The target is a bacterial histidine kinase.

Target sequence: MPRISDKVATAVYRITQESLTNVARHSGASRVDVFLRADDGALLLTVEDDGRGFDPDRLGESGGLGVIGMRERASLIGGTLSIGSRPGGGVRIDLNVPLDVAQGEPA

Starting antibody Fv, numbered sequentially along each chain: VH: EVQLQQSGAELVKPGASVKLSCKASGYTFTEYYMHWVKQRPGRGLEWIGRINPRNGEAKYNLKFKSKATLTVDKPSSTAYMQLSSLTSEDSAVYYCARLSSYYRNPSAYWGQGTTLTVSS VL: QAVVTQESALTTSPGETVTLTCRSSTGAITTSNYVNWVQEKPRHLFTGLIGGTSNRIPGVPARFSGSLIGNKAALTITGAQTEDEAIYFCALRTEDTLVFGGGTKLTVL

In silico complex, binder last:
């Protein structure tokens, strides 16, 4: 694992925490997988569950509120966040942070 | 049965404003966003914006942010779109749509459209 | 703002398989875009076909399927019929917005 700035590490931790909270509170999932890796010039976080999935147009699905905050955290560290349905059901969240940004540059 | 019943055709003069309506029935109005879409001949479909009917919060396509205002009336389960400072470019058919992208049971319901003609 | 591009026109014949595509100017289309496919027939008759990339809306004929192919979204009609002659739009969700493609006019001869 390459060295990661404190700012990036904190954001990755917060995004993982919010993702797991969504799984615990909203998904009905029996399994969640979390994978953090450095590959192909990027720091990659994946959180997948096997729950009921997410409908971005339905208000009672409350997971959408956390998504805006997670995207803002990703953007502040130069990363991108995607959230989508898995083909077999459930939700997948991906965070991509380029390693030249993830290793940090002083202001 | 889910239905979106839109208001009737409008003929208005340039510079005026118009308020179009979309009455929803057959589902809980406050459970889904309501979308608005513009269609001009040969121009395809343009998304205008969406509104959260629970709290009235709207999100707009930047092209329409100074043109359209979305509101709702919860007791009547009706969404509204006001278009201001009308020009001939606003002549179009306008739709409301309720979408659901839920993996197991997606749905799409479109209103019948309201034709707006802006004519001097 | 993303620009979503579709073929302007395609021609097929009854019984043939045809694939319509949808591409985004901002990058690869993924399941996070919740791609929708909508059919427009004369007199502004809109029918939803596919939601959430690949999920057929109830009542839509089984010949319609949605998928991701490379960086694009695709609508495949397996065994096209004359009544499938229509304009087909894709719609992509990007954050809190929707972006429609320009539409593909499918002719079935």
């Amino acid at each position: 694992m390459p060295r990661i700035s404190d700012k990036v590490a904190t954001a990755v931790y917060r995004i993982t925490q919010e993702s797991l909270t969504n799984v615990a509170r909203h998904s009905g999932a029996s399994r969640v997988d979390v994978f953090l890796r450095a590959d192909d010039g990027a720091l990659l976080l994946t959180v997948e569950d096997d729950g009921r999935g997410f409908d971005p147009d339905r208000l009672g699905e409350s997971g959408g509120l956390g998504v805006i905050g997670m995207r803002e955290r990703a953007s502040l560290i130069g990363g991108t966040l995607s959230i989508g349905s898995r083909p077999g059901g459930g939700v997948r969240i991906d965070l991509n942070v380029p390693l030249d940004v993830a290793q940090g540059e002083p202001a | 049965e889910v239905q979106l019943q839109q208001s009737g055709a409008e003929l208005v003069k340039p510079g005026a404003s118009v308020k179009l309506s979309c009455k929803a029935s057959g589902y809980t109005f406050t459970e889904y966003y309501m979308h608005w879409v513009k269609q001009r001949p040969g121009r395809g479909l343009e998304w205008i914006g969406r509104i959260n009917p629970r709290n009235g919060e709207a999100k707009y396509n930047l092209k329409f942010k100074s043109k359209a205002t979305l509101t709702v009336d919860k007791p009547s389960s009706t969404a509204y779109m006001q278009l201001s400072s009308l020009t001939s470019e606003d002549s179009a058919v306008y739709y409301c749509a309720r979408l659901s992208s839920y993996y197991r049971n997606p749905s799409a319901y479109w209103g019948q459209g309201t034709t707006l003609t802006v004519s001097s | 703002q993303a620009v979503v591009t579709q073929e302007s026109a395609l021609t097929t014949s009854p019984g043939e398989t045809v694939t319509l595509t949808c591409r985004s100017s901002t990058g690869a289309i993924t399941t996070s875009n919740y791609v929708n496919w909508v059919q427009e027939k004369p007199r502004h008759l809109f029918t939803g076909l596919i939601g959430g990339t690949s999920n057929r809306i109830p009542g839509v004929p089984a010949r319609f399927s949605g998928s991701l192919i490379g960086n694009k979204a695709a609508l495949t009609i397996t065994g096209a019929q004359t009544e499938d002659e229509a304009i087909y739009f894709c719609a992509l969700r990007t954050e809190d917005t929707l972006v429609f493609g320009g539409g593909t006019k499918l002719t079935v001869l």

All structures and outcomes here are computational predictions, and none has been tested experimentally.

What happens with heavy-chain Y33F + light-chain R93K? Y33 lies against target D57 and L59 and shares a backbone hydrogen bond with D57, while R93 meets target P56 and forms a salt bridge with D57. The mutant ranks lower than the starting design, which remains the template, meaning the best design so far. It cannot be placed reliably on the target, so contacts do not explain why these conservative substitutions fare poorly.

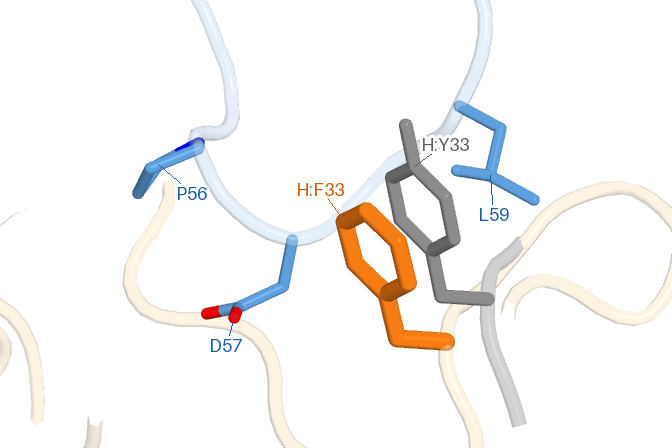
Heavy-chain Y33F is shown near target P56, D57 and L59, with the old side chain gray, the new one orange and target residues blue. Only one of the repeated predictions is pictured each time, with dashes for its possible hydrogen bonds; some don't hold up in repeat predictions, and the text doesn't count them.

How does light-chain T31H + Y34G compare? T31 hydrogen-bonds to the backbone of target S85, and Y34 rests on target P56 and G84. This pair is predicted to improve binding and becomes the template. H31 meets target R86 and P87, G34 has no steady partner, and light-chain T30 gains a hydrogen bond to target R92, although heavy-chain S101 loses its backbone bond to target D55. Removing the bulky tyrosine may let the loop settle differently, but neither substitution is tested alone.

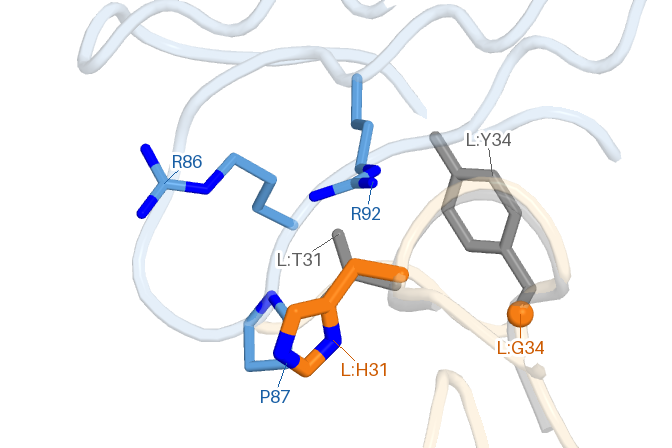
Light-chain T31H + Y34G appears with target R86, P87 and R92, the old binder laid onto the new pose.

What comes of heavy-chain P53A + Y103W + light-chain E95R? P53 contacts target L59, Y103 covers the target's P87–G89 loop, and E95 touches target T80. The mutant underperforms badly in silico and is set aside. No dependable complex emerges. The larger indole might crowd the target loop, though the lost proline or reversed charge could matter as much.

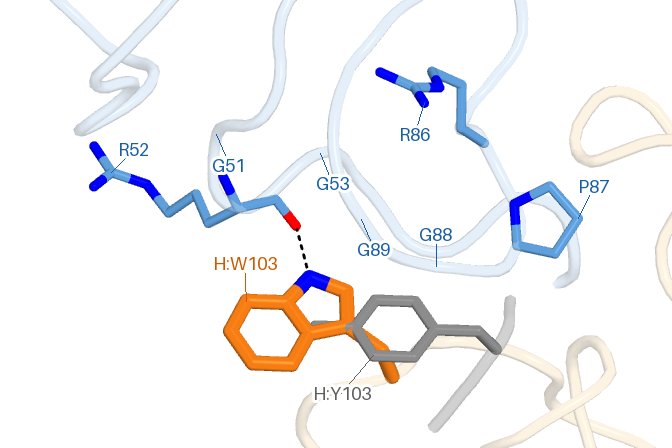
Heavy-chain Y103W is drawn with target G51–G53 and R86–G89.

Where does light-chain G52H + E95N rank? G52 just grazes target P87, and E95 sits against target T80. It ranks lower, so the template stands. Its position on the target is uncertain, leaving only a guess that histidine needs more room than the glycine site offers.

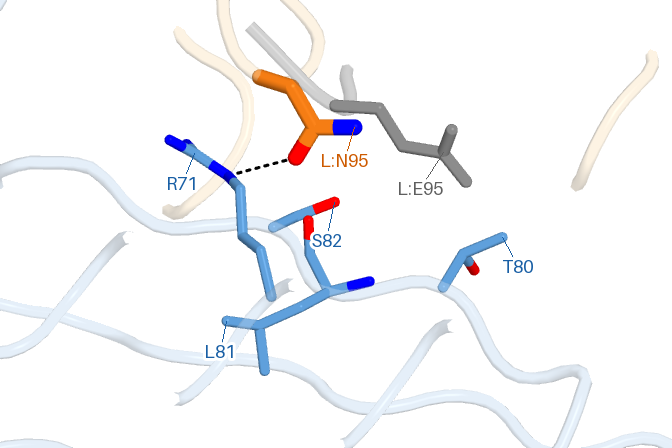
Light-chain E95N is shown beside target R71, T80, L81 and S82.

How does the template respond to heavy-chain N52L + L99K + Y102I? N52 touches target L59, and L99 brushes target D57. Y102 lies along target G53–D55 and hydrogen-bonds to the backbone of target R52. These substitutions are expected to reduce affinity sharply and are dropped. With no trustworthy binding geometry, the cause stays open, but putting a positive charge near D57 is not enough to carry this combination.

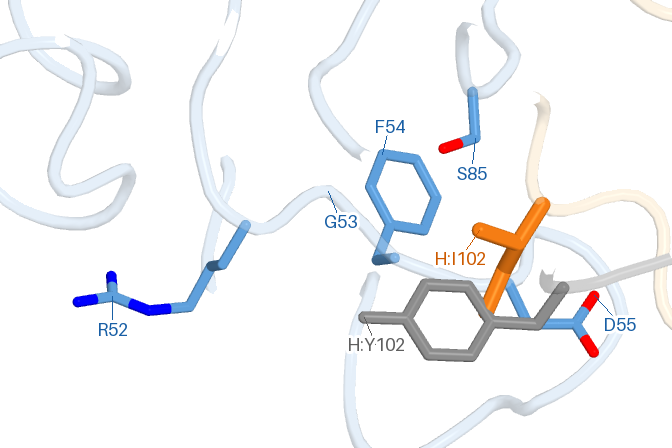
Heavy-chain Y102I appears with target R52–D55 and S85.

What does heavy-chain Y32W + S101D do? Y32 leans on target R58, while S101 makes only glancing contact with target D55 and D57. The mutant is predicted to bind more weakly and is not kept. W32 reaches target D55, D57 and R58, and the D101 backbone bonds to D55. However, heavy-chain Y102 loses its hold on target R52–F54. That loss, or the new negative charge beside D55, may outweigh the broader tryptophan contact.

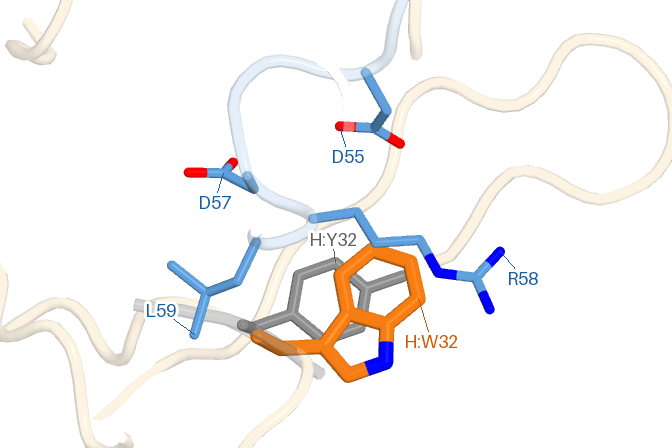
Heavy-chain Y32W is drawn beside target D55, D57, R58 and L59.

And heavy-chain Y33R + L99V + Y103H? Y33 engages target D57 and L59, L99 skims D57, and Y103 rests on target P87–G89. This mutant ranks far lower, leaving the template unchanged. The prediction settles on no clear arrangement. Arginine may be a poor replacement for an aromatic ring against the target's hydrophobic L59, although its effect cannot be separated from the others.

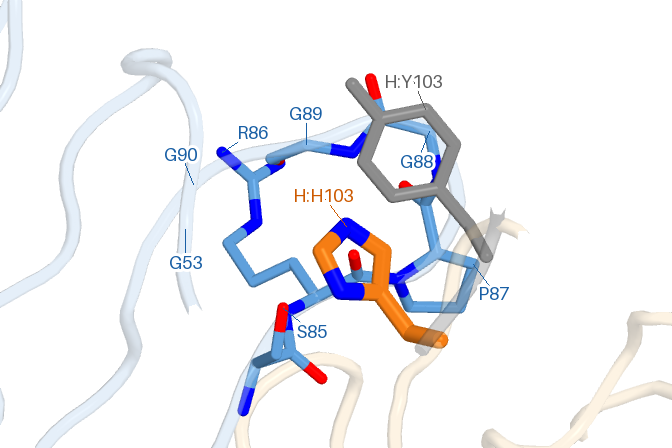
Heavy-chain Y103H, laid onto the earlier design's pose, is shown with target G53 and S85–G90.

How does heavy-chain Y32W + light-chain N55L + D96W fare? Y32 contacts target R58, N55 lightly touches target P87, and D96 forms a salt bridge with R71 on a target helix. The combination is predicted to impair binding severely and is discarded. Its new contacts cannot be read reliably. Tryptophan cannot replace the charge pairing with R71, which is one plausible cost.

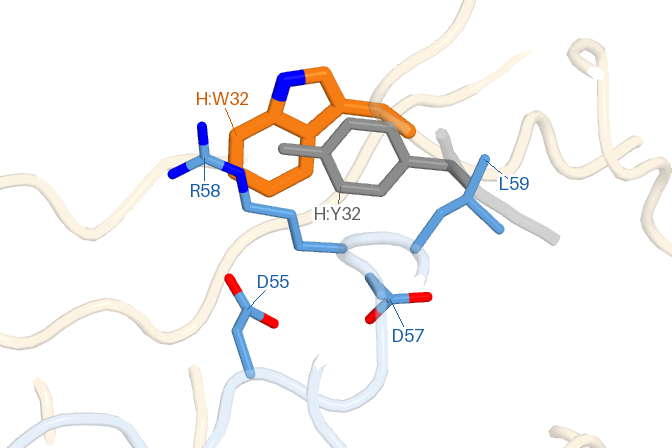
Target D55, D57, R58 and L59 are shown around heavy-chain Y32W.

What follows from heavy-chain L99F + Y102N + light-chain E95M? L99 grazes target D57, Y102 runs along target R52–D55, and E95 touches target T80. The mutant outperforms the template in silico and replaces it. The antibody shifts, and M95 nestles against target S62, V67 and I83, pairing backbones with I83. F99 still only grazes D57, N102 makes a backbone hydrogen bond to D55, and heavy-chain Y103 leaves target G88 and G89. Methionine's flexible, nonpolar side chain plausibly suits the valine and isoleucine, though the credit belongs to the whole set.

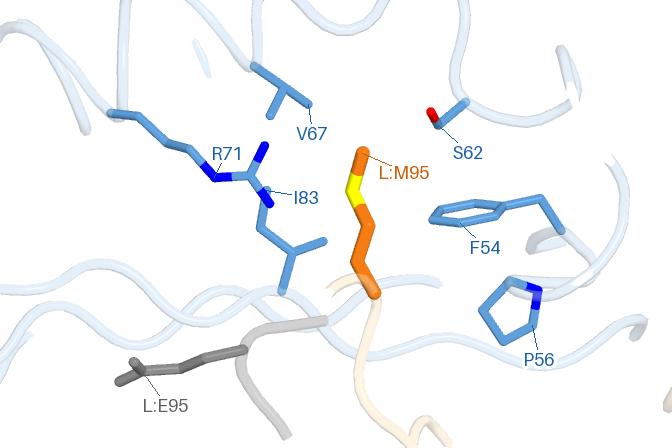
Light-chain E95M appears with target F54, P56, S62, V67, R71 and I83, the old binder laid onto the new pose.

What is the effect of light-chain G34F + D96N? G34 sits at the edge of target S85 and R86, and D96 pairs with target R71. Binding is predicted to be weaker, so the template is retained. The pose moves as F34 meets target F54 and P56, while N96 finds no stable partner. Losing the salt bridge may be costly, and restoring a ring at position 34 may push the antibody out of a better fit.

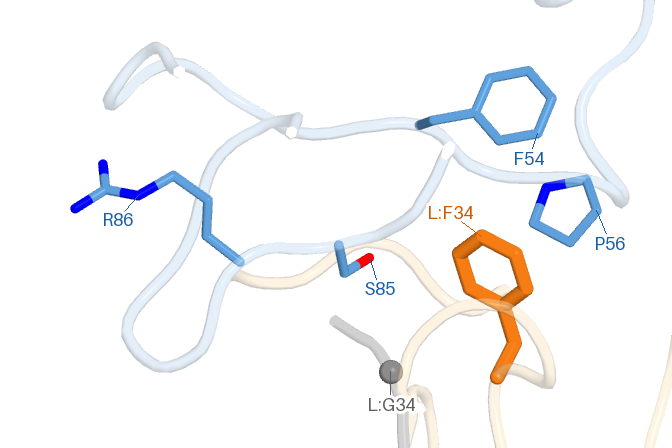
Light-chain G34F is drawn with target F54, P56, S85 and R86.

How about heavy-chain F99E + S100T? F99 brushes target D57, and S100 hydrogen-bonds to target D55. A large drop in affinity is expected, and neither substitution is carried forward. The complex is too uncertain to inspect, but a glutamate near these target aspartates could be repelled, and threonine's extra methyl could disturb the hydrogen bond.

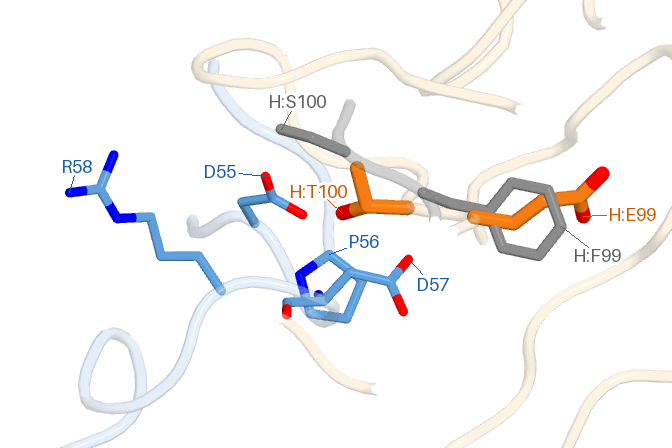
Heavy-chain F99E + S100T, laid onto the earlier design's pose, is shown with target D55–R58.

Where does heavy-chain F99Y + light-chain S32D land? F99 has only slight contact with target D57. S32 fits among target E48, V91 and R92, hydrogen-bonding to E48 and, backbone to backbone, to target S85 and G89. The mutant ranks much lower and is set aside. No reliable pose is found. Aspartate would probably be unwelcome beside the acidic E48, though the added hydroxyl at heavy-chain position 99 may also contribute.

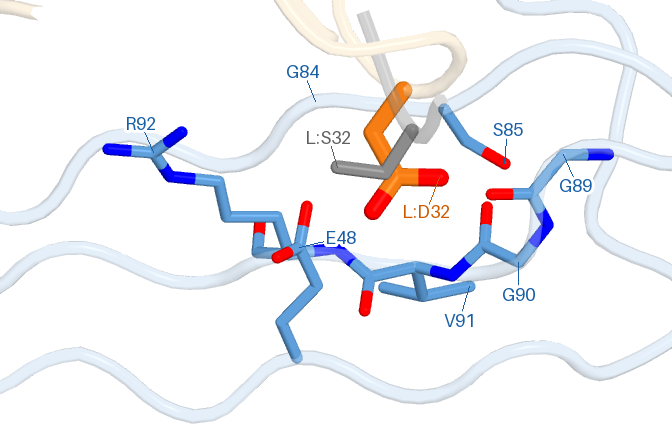
Light-chain S32D, laid onto the earlier design's pose, appears with target E48, G84, S85 and G89–R92.

What does heavy-chain Y32F + N102D bring? Y32 lies against target R58, and N102 bonds through its backbone to target D55. The pair is expected to enhance affinity and joins the template. F32 keeps the R58 contact, suggesting that the ring is sufficient without its hydroxyl. D102 only skims target D55, R58 and P87. Attraction to R58 is possible, but the contacts do not clearly explain the gain.

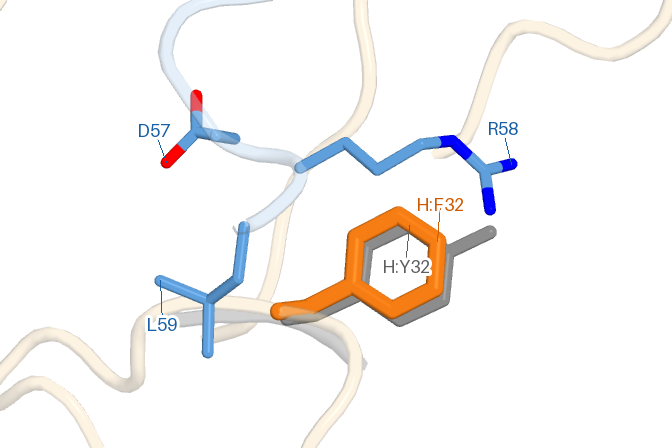
Heavy-chain Y32F is shown beside target D57, R58 and L59.

How does heavy-chain Y33D + light-chain S32L perform? Y33 now spans target P56, D57 and L59, while S32 hydrogen-bonds with target E48, S85 and G89. In silico it underperforms by a wide margin, and the template stays. Without a credible complex, the reasons are conjecture: D33 trades a broad ring for a negative charge near D57, and L32 puts nonpolar bulk into a snug polar site.

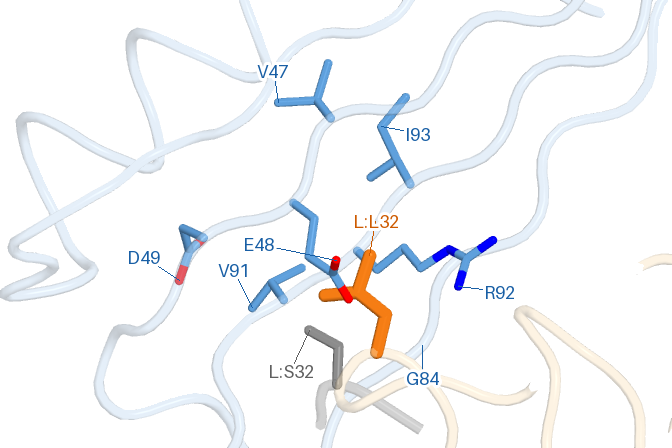
Light-chain S32L, laid onto the earlier design's pose, is drawn with target V47–D49, G84 and V91–I93.

What results from heavy-chain M34L + light-chain G34A? The methionine has no consistent target contact, and the glycine lightly touches target S85 and R86. This mutant is predicted to bind more tightly and becomes the template. The leucine likewise has no steady partner, while the alanine adds a faint contact with target P56. Heavy-chain S101 loses a hydrogen bond to target D55 but keeps its backbone bond. These contacts explain little, and either substitution might act by steadying its own loop.

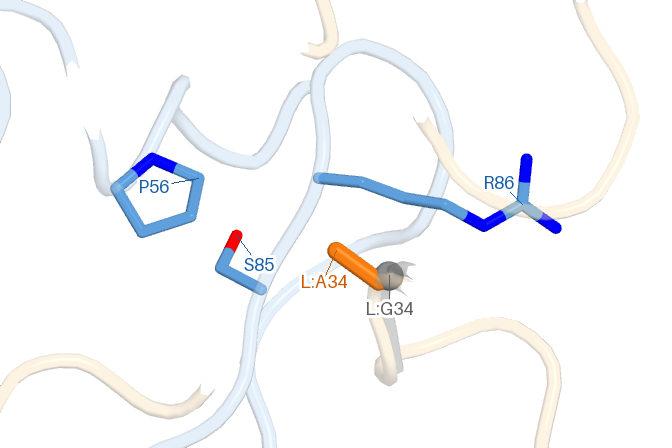
Light-chain G34A appears with target P56, S85 and R86.

How does heavy-chain F32T + S101I turn out? F32 rests on target R58, and the S101 backbone bonds to target D55. The mutant ranks far lower and is not adopted. T32 touches target D57 and R58, while I101 keeps the backbone bond and presses against target D55, P56, R86 and P87. Light-chain N33, however, loses its hydrogen bond to target R92. The extra contact may not repay that loss, the missing ring, or the cost of placing a nonpolar group among charged residues.

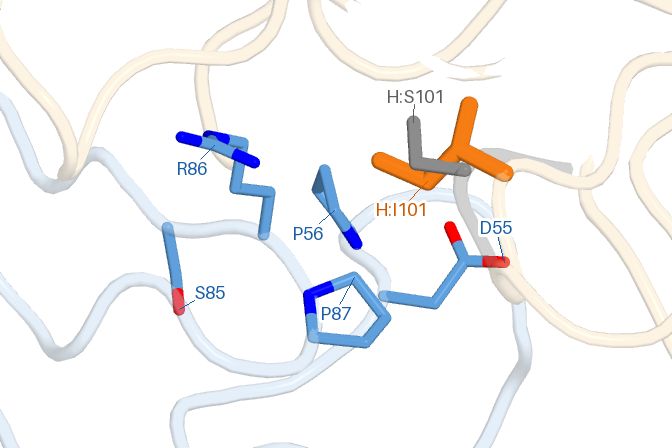
Heavy-chain S101I is drawn with target D55, P56 and S85–P87.

The best design overall carries heavy-chain Y32F + M34L + L99F + Y102D and light-chain T31H + Y34A + E95M. It ranks far higher than the starting antibody, and its interface is predicted with confidence.

Final sequence: VH: EVQLQQSGAELVKPGASVKLSCKASGYTFTEFYLHWVKQRPGRGLEWIGRINPRNGEAKYNLKFKSKATLTVDKPSSTAYMQLSSLTSEDSAVYYCARFSSDYRNPSAYWGQGTTLTVSS VL: QAVVTQESALTTSPGETVTLTCRSSTGAITHSNAVNWVQEKPRHLFTGLIGGTSNRIPGVPARFSGSLIGNKAALTITGAQTEDEAIYFCALRTMDTLVFGGGTKLTVL

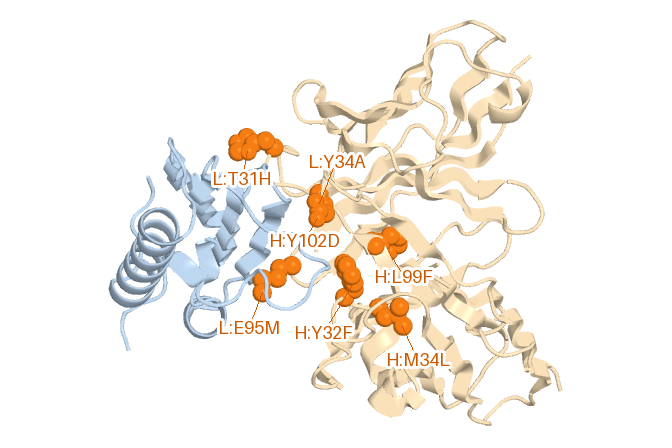
The whole final complex is shown with the target pale blue, the binder pale orange and side chains that differ from the start as orange spheres.

The predictions favor a binder that holds both the target's D55–L59 loop and the surface around target E48 and I83–R92. At the loop, they favor polar partners for the charged residues: heavy-chain S100 for target D55, heavy-chain H35 and light-chain R93 for target D57, and heavy-chain E31 for target R58. Aromatic rings complete the fit, with heavy-chain F32 against R58 and heavy-chain Y33 across target P56, D57 and L59.

On the light chain, the preferred pattern is histidine at 31 near target E48 and D50, a small hydrogen-bonding serine at 32, and little bulk at 34. It also includes a nonpolar methionine at 95 for target V67 and I83, and an aspartate at 96 for target R71.

Because substitutions are always tested together, these individual preferences remain inferences. The predictions argue against replacing heavy-chain Y33 or Y103, putting an acid at heavy-chain 99 or 101, enlarging light-chain S32, restoring a ring at light-chain 34, or giving up the salt bridge to target R71. They also disfavor larger side chains that gain local contact while hydrogen bonds elsewhere in the interface give way.